The target is a DUF1330 domain-containing protein from Pseudomonadota.

Target sequence: MPRGYVIATIQITDASRYDKYRALASEAIAAHRGRVLVRGGHNEVMEGSAPGRTVVIEFDSLEQARRFYSSLEYTKARAAREGAADLNWFVVQGIDD

Starting nanobody, numbered sequentially along the chain: QVQLVESGGGLVQAGGSLRLSCAASGFTIDSSLVAWYRQAPGKQRELVAAIMEPSHIHYADFVKGRFTISRGNAKNTVYLQMNSLSVEDTAVYYCATDRKTPSGRGENYWGQGTQVTVSS

Backbone model:
Amino acid sequence: MPRGYVIATIQITDASRYDKYRALASEAIAAHRGRVLVRGGHNEVMEGSAPGRTVVIEFDSLEQARRFYSSLEYTKARAAREGAADLNWFVVQGIDD
Amino acid sequence: QVQLVESGGGLVQAGGSLRLSCAASGFTIDSSLVAWYRQAPGKQRELVAAIMEPSHIHYADFVKGRFTISRGNAKNTVYLQMNSLSVEDTAVYYCATDRKTPSGRGENYWGQGTQVTVSS
């Protein structure tokens, strides 16, 4: 079954509130067995533009990635980041392997 | 012992209203996240609405202003007022809280659910 991915691009606008989000998000990711592949690592723009931070989290399936977003744990985290960042946040299906 | 009990489900005509209740015991809801989920036959359970301290409320996009979640602290109860119901709202409705089971793992407490059936 293809894996599922959360991909986000994030511009932090309130660092202290974002830190609270990050802690809650870490708990939610662990609770849903997400595997963090990228979390604000150094990036280099080769063409076009990229926002400040990139996050990539792998789940066993697209459905699991969607469940993570709607979970009680992540809903709590999402409330903590309200107004603290501008972001795109989406789920995408990986290839078969 | 943490327990959540849903009530207020039933049969209603499309366009009608229902008020669901989630009565909590073994904890105080004013300090916890409480959410309503629903599951239709053959579909995945989906978030409907959540309420958390201090007064943050979240609704799923499909709610479109038709539902209102609220907290009755005196009765230790969370409510879901559902208006303008359609057949697509037919499901078992569950409440859940972010409190963990005694094992401390990622499991949350869930109610047994209340059936909502919307007839055309």
């Amino acid at each position: 079954m293809p894996r599922g991915y959360v991909i986000a691009t994030i511009q932090i606008t309130d660092a202290s509130r974002y830190d609270k989000y990050r802690a809650l998000a870490s708990e939610a990711i662990a609770a849903h067995r997400g595997r963090v592949l990228v979390r604000g690592g150094h990036n280099e723009v080769m063409e076009g533009s990229a926002p400040g931070r990139t996050v990539v989290i792998e789940f066993d399936s697209l459905e699991q990635a969607r469940r993570f977003y709607s979970s009680l744990e992540y809903t709590k985290a999402r409330a903590a980041r309200e107004g603290a960042a501008d972001l795109n946040w989406f789920v995408v299906q990986g290839i078969d392997d | 012992q943490v327990q959540l009990v849903e009530s207020g489900g039933g049969l209603v005509q499309a366009g009608g209203s229902l008020r669901l209740s989630c009565a909590a015991s073994g904890f105080t809801i004013d300090s916890s996240l409480v959410a309503w989920y629903r599951q239709a036959p053959g579909k995945q359970r989906e978030l409907v609405a959540a309420i958390m301290e201090p007064s943050h409320i979240h609704y799923a996009d499909f709610v479109k202003g038709r539902f209102t979640i609220s907290r009755g602290n005196a009765k230790n109860t969370v409510y879901l007022q559902m208006n303008s119901l359609s057949v697509e709202d037919t499901a078992v409705y569950y409440c859940a809280t972010d409190r963990k089971t005694p094992s401390g793992r990622g499991e949350n407490y869930w109610g047994q659910g209340t059936q909502v059936t919307v007839s055309s």

All structures and binding effects described here are computed predictions, not measurements.

True or false: His58→Leu would cost the binder some of its predicted binding? In the starting design, this CDR2 histidine lies against the target's Arg78 and hydrogen-bonds to it.

False; predicted binding rises sharply, and this variant becomes the running best. Leucine gives up the hydrogen bond but touches target Arg78, Ala79 and Glu82, probably suiting the nonpolar parts of their side chains. Binder Tyr37 also gains a hydrogen bond to target Thr75.

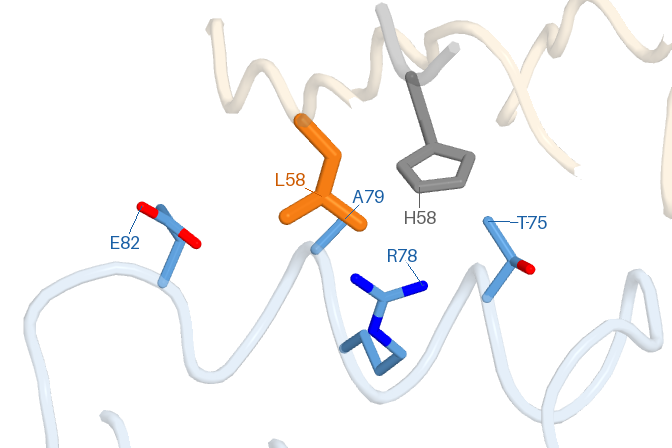
His58→Leu, with the old side chain in gray, the new one in orange, and target Thr75, Arg78, Ala79 and Glu82 in blue. Only one of the repeated predictions is pictured each time, with dashes for its possible hydrogen bonds; the text follows the consensus of the predictions, so the two can differ.

Is Met52→Asn + Leu58→Trp likely to harm binding? Met52, also in CDR2, rests on target Lys76, Ala79 and Ala80, beside the patch that Leu58 covers.

Yes, the pair is predicted to be harmful. Asn52 keeps only target Lys76, and Trp58 only Arg78. Losing nonpolar cover over the target's alanines may be the cause, though neither mutation can be blamed separately.

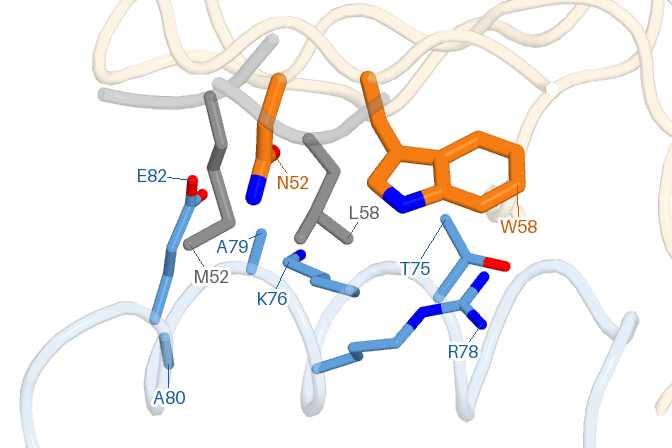
Met52→Asn + Leu58→Trp beside target Lys76, Arg78, Ala79 and Ala80.

In the model, does Leu33→Tyr + Asn108→Ile tighten or loosen the complex? Leu33 in CDR1 touches target Thr75 and Lys76, while Asn108 in CDR3 meets target Leu72 and hydrogen-bonds to Glu73.

It loosens the modelled complex drastically. The binder can no longer be placed reliably, so there are no contacts to explain why.

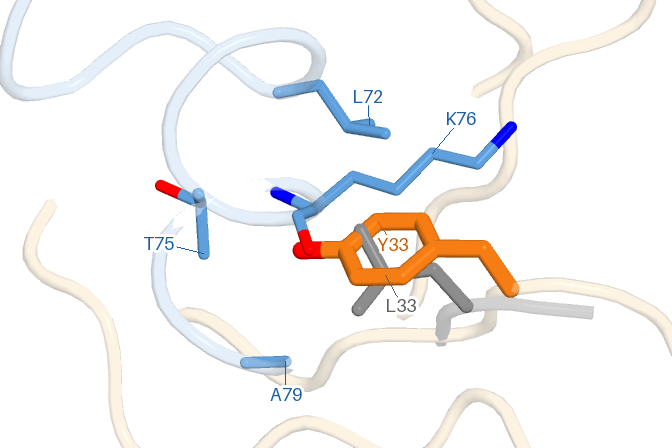
Leu33→Tyr with target Leu72, Thr75, Lys76 and Ala79.

True or false: Leu58→Thr, replacing the leucine that spans target Arg78, Ala79 and Glu82, would sacrifice some binding?

True, predicted binding falls. Threonine only grazes those residues, and is probably too short and polar to stand in for leucine.

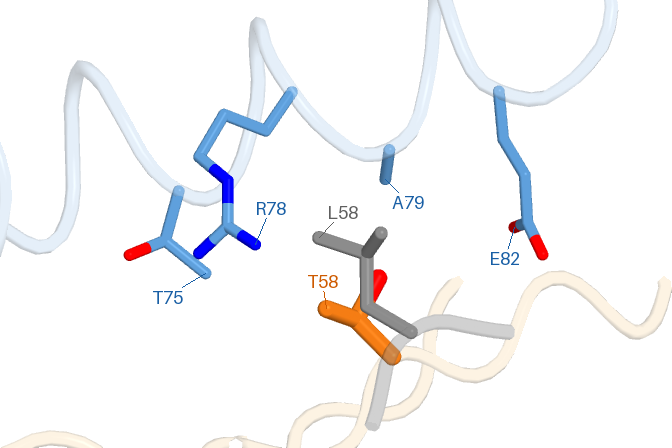
Leu58→Thr facing target Arg78, Ala79 and Glu82.

Is His56→Ile likely to hurt binding? This CDR2 histidine sits against the target's Ala79.

No, it is predicted to be neutral, and the running best keeps histidine. Isoleucine holds on to target Ala79 and adds Glu82, while binder Met52 loses touch with target Lys76. The gain and loss may cancel.

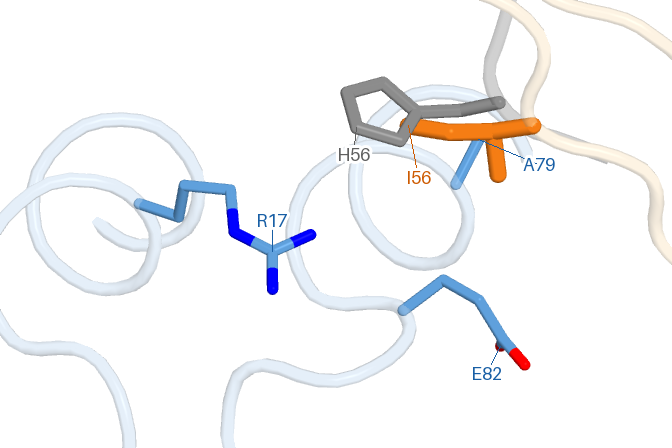
His56→Ile near target Arg17, Ala79 and Glu82.

Does Ala96→Met + Thr97→Ser make the modelled complex tighter or looser? In CDR3, Ala96 nestles against target Leu72, which Thr97 only brushes.

Much looser, by prediction, with no dependable binding arrangement left to inspect. Methionine might crowd the target's Leu72 where alanine leaves room, but the serine could also contribute.

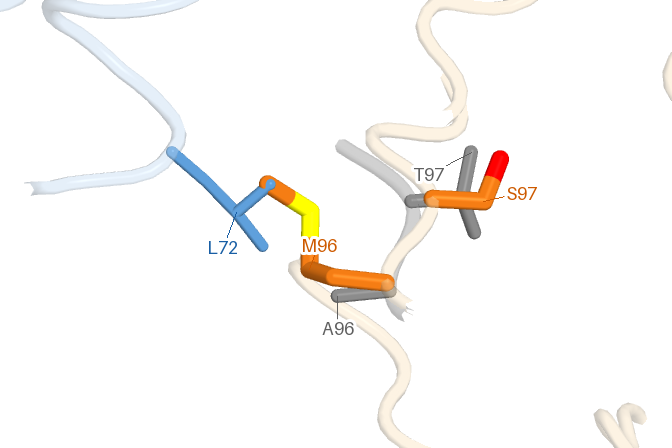
Ala96→Met + Thr97→Ser by target Leu72, with the variant laid onto the earlier design's pose.

True or false: Leu33→Val + Thr97→Val would weaken the binder's hold? Leu33 lies on target Thr75 and Lys76, and Thr97 is at the fringe of target Leu72.

True, the predicted hold weakens. Val33 trades target Thr75 for Leu72, and Val97 remains peripheral. Binder Asp98 gains a salt bridge to target Lys76, but binder Tyr37 and Ala96 both lose target Leu72. Poorer packing may outweigh the new charge pair, with either mutation potentially responsible.

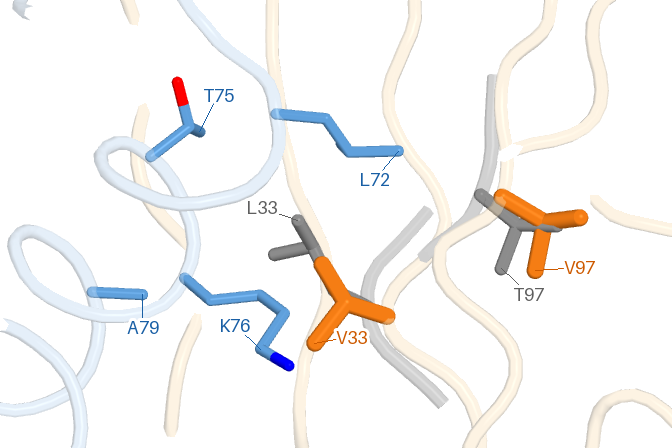
Leu33→Val + Thr97→Val alongside target Leu72, Thr75 and Lys76.

Is Leu33→Phe, which puts an aromatic ring where leucine meets target Thr75 and Lys76, likely to be harmful?

No, it is predicted to be beneficial, and it joins Leu58 in the running best. Phenylalanine keeps both contacts and reaches target Leu72, suggesting that its broad ring covers this helix face more fully. Binder His56 also gains a hydrogen bond to target Arg17, and binder Asp98 a backbone hydrogen bond with target Lys76.

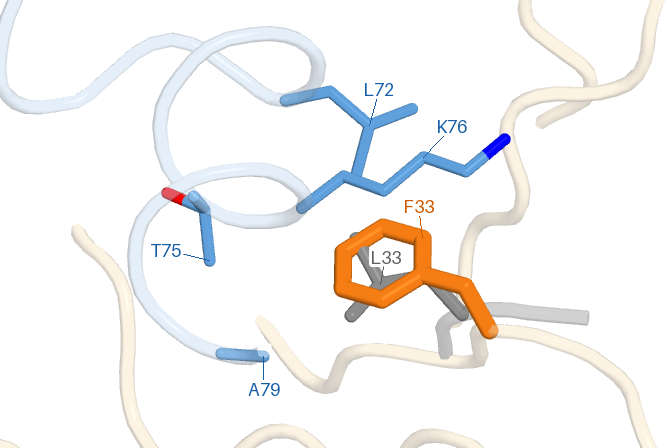
Leu33→Phe against target Leu72, Thr75, Lys76 and Ala79.

In the model, does Met52→Leu tighten or loosen the complex? The methionine contacts target Lys76, Ala79 and Ala80.

Neither; predicted binding is about the same, and the running best stands. Leucine reaches the same residues, so one nonpolar side chain apparently substitutes for the other, despite some contacts lost elsewhere.

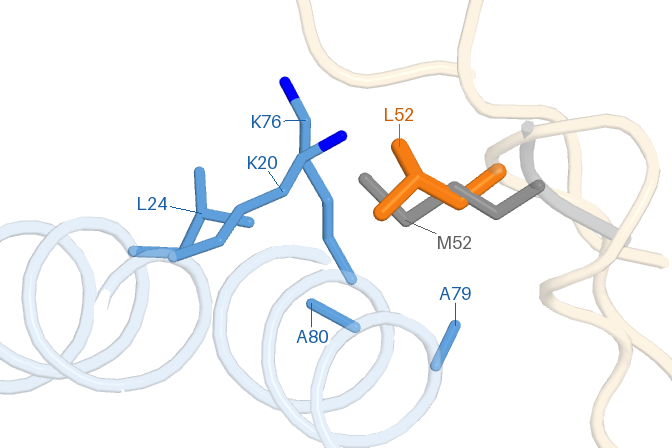
Met52→Leu among target Lys20, Leu24, Lys76, Ala79 and Ala80.

True or false: Ala35→Ile would cost some binding? This CDR1 alanine scarcely reaches the target's Leu72.

True, and the predicted loss is large. Isoleucine makes contact with target Leu72 and Thr75, but binder Tyr37 loses its grip on both, along with a hydrogen bond to the backbone of target Ser71. The added bulk seems to displace a more useful neighbour.

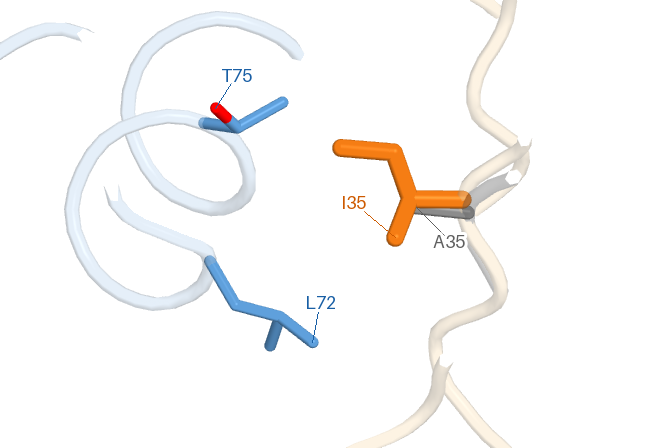
Ala35→Ile next to target Leu72 and Thr75.

Is Thr97→Leu, at a position with only glancing contact to target Leu72, likely to damage binding?

Yes, the model predicts weaker binding. Leucine is just as peripheral, but the binder's neighbouring Asp98 loses its packing and backbone hydrogen bond with target Lys76, and binder His56 loses its bond to target Arg17. The effect looks indirect, perhaps through a change in the shape of CDR3.

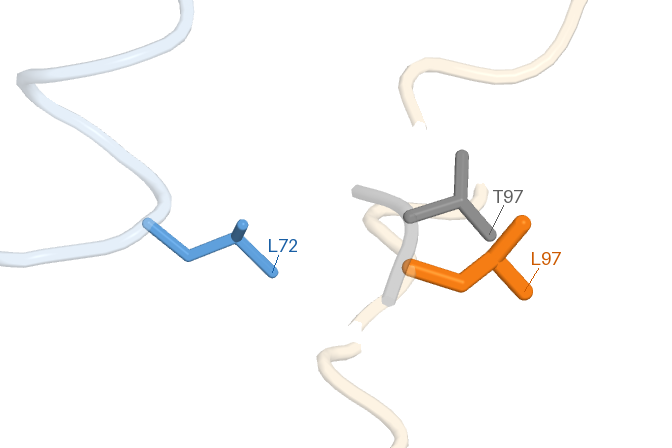
Thr97→Leu with target Leu72.

Does Leu58→Tyr tighten or loosen the modelled complex? In the running best, the leucine still lies across target Arg78, Ala79 and Glu82.

It greatly loosens the predicted complex. Tyrosine touches the same residues, and binder Tyr37 loses a hydrogen bond to the backbone of target Ser71. That hardly explains so large a drop, though a rigid, polar-tipped ring may fit this patch less comfortably.

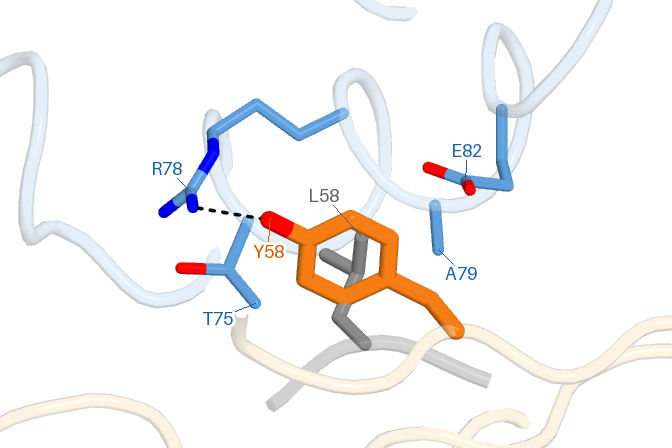
Leu58→Tyr opposite target Arg78, Ala79 and Glu82.

True or false: Lys100→Glu would reduce binding? This CDR3 lysine forms a salt bridge with the target's Glu27.

True, computed binding drops. Glutamate finds no lasting contact with the target. Reversing the charge removes the salt bridge, which is the likely reason.

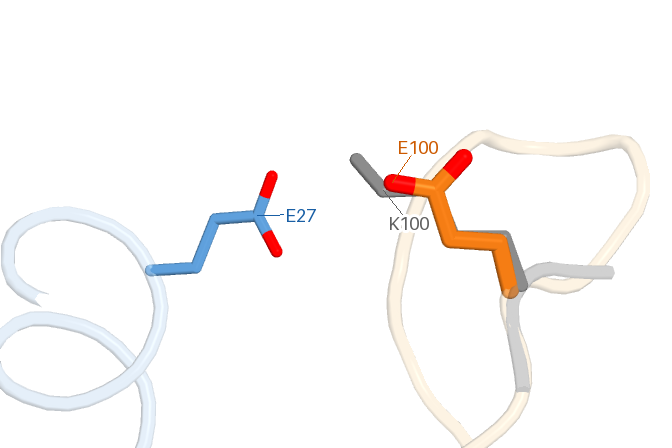
Lys100→Glu and target Glu27.

Is Met52→Leu + Ile57→Pro likely to be harmful? Met52 covers target Lys76, Ala79 and Ala80, while Ile57, in the same loop, just skims target Glu82.

No, the pair is predicted to help, and both mutations enter the running best. Leu52 now rests only on target Ala80, and Pro57 stays marginal. However, binder Phe33 extends to target Ala79 and binder Ser55 hydrogen-bonds to the backbone of target Ala80, although some hydrogen bonds from binder Tyr37 and His56 disappear. Since Met52→Leu alone is neutral, proline probably makes the difference, perhaps by reshaping CDR2 alone or together with the leucine.

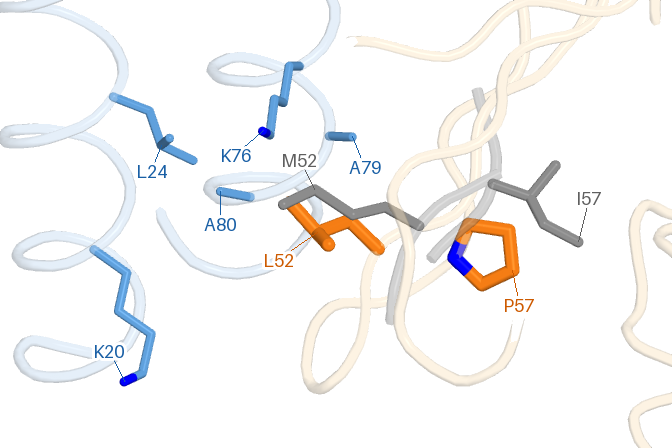
Met52→Leu + Ile57→Pro with target Leu24, Lys76, Ala79 and Ala80.

In the model, does Leu58→His tighten or loosen this complex? It restores the starting residue where leucine now touches target Arg78 and Ala79.

It loosens the modelled complex considerably. Histidine keeps target Ala79 and hydrogen-bonds to Glu82, but the newly gained contacts of binder Phe33 and Ser55 vanish. Again, a nonpolar fit here seems worth more than a hydrogen bond.

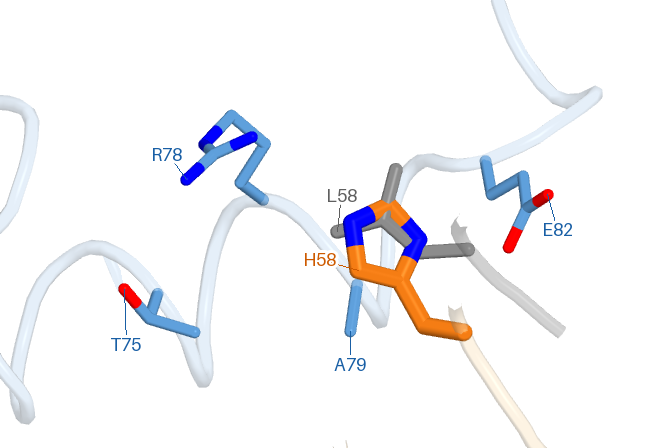
Leu58→His beside target Arg78, Ala79 and Glu82.

True or false: Phe33→Ala + Leu58→Tyr would give up some binding? Phe33 spans target Leu72, Thr75, Lys76 and Ala79, and Leu58 meets target Arg78 and Ala79.

True, predicted binding falls steeply, and the binder shifts on the target. Ala33 retains only target Leu72, while Tyr58 leans on target Thr75 and Arg78, hydrogen-bonding to the latter. Removing the phenylalanine ring plausibly hurts, but Leu58→Tyr is already very costly in an earlier variant, so the alanine's share is unclear.

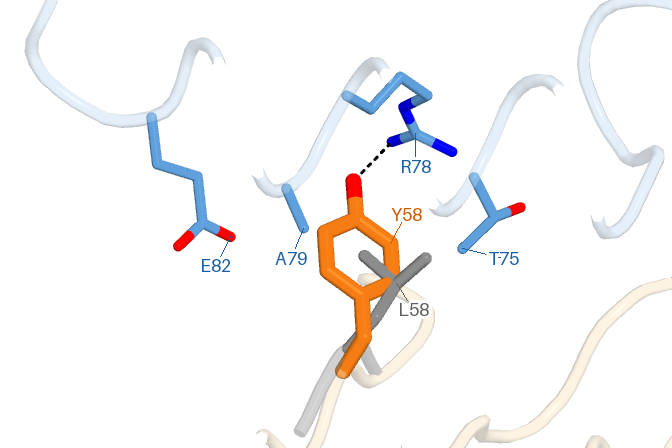
Leu58→Tyr near target Thr75, Arg78, Ala79 and Glu82, with the old binder laid onto the new pose.

Is Lys100→Val, which replaces the binder's salt-bridge partner for target Glu27, likely to harm binding?

Yes, binding is expected to suffer. Valine makes no stable contact with the target. Because a neutral residue and an acidic one both fall short, the positive charge and reach of lysine probably matter.

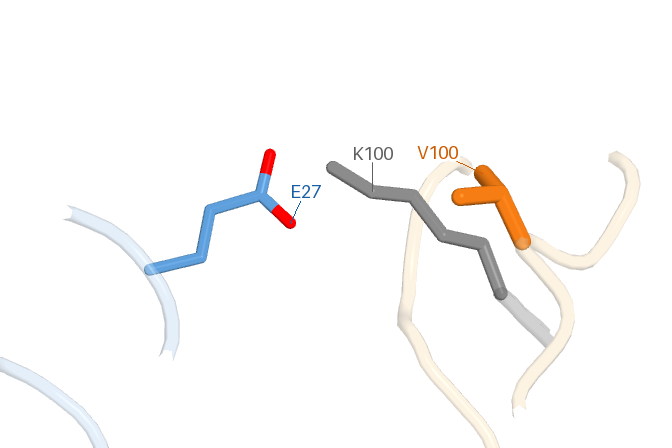
Lys100→Val and target Glu27.

The best design overall carries Leu33→Phe + Met52→Leu + Ile57→Pro + His58→Leu. It is predicted to bind far better than the start, with a confidently modelled interface.

Final sequence: QVQLVESGGGLVQAGGSLRLSCAASGFTIDSSFVAWYRQAPGKQRELVAAILEPSHPLYADFVKGRFTISRGNAKNTVYLQMNSLSVEDTAVYYCATDRKTPSGRGENYWGQGTQVTVSS

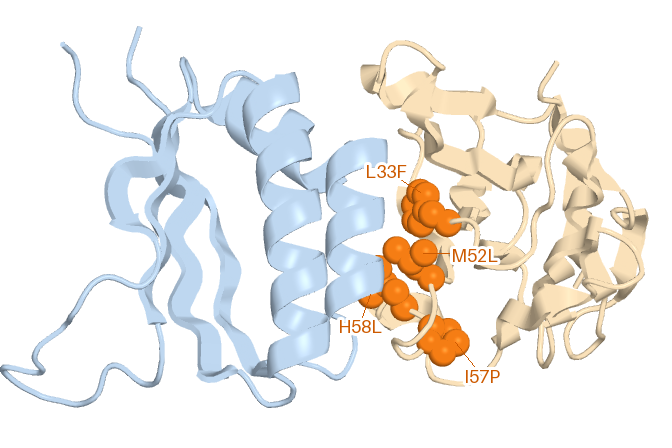
The whole final complex, with the target in pale blue, the binder in pale orange, and side chains that differ from the start as orange spheres.

The predictions favor a binder that covers the target's helix from Leu72 to Ala80 with well-sized nonpolar side chains. On the binder, that means leucine at 58 against target Arg78 and Ala79, phenylalanine at 33 along the helix face, and leucine or methionine at 52, with the best result pairing Leu52 with Pro57. Binder Tyr37, Ala96, Asn108 and Trp110 surround target Leu72, while binder Tyr37 and Leu47 engage target Thr75. Polar links complete the interface: binder Asp98 pairs with target Lys76, binder Lys100 with target Glu27, and binder Ser55 with the backbone of target Ala80.

The predictions disfavor polar or aromatic residues at binder position 58, isoleucine's bulk at 35, leucine at 97, and loss of the positive charge at 100. Shrinking residue 33 or enlarging residue 96 also looks risky, as does Leu33→Tyr + Asn108→Ile, though that evidence comes only from paired mutations. A larger side chain appears to pay off here only when it leaves its neighbours room to keep their own important contacts.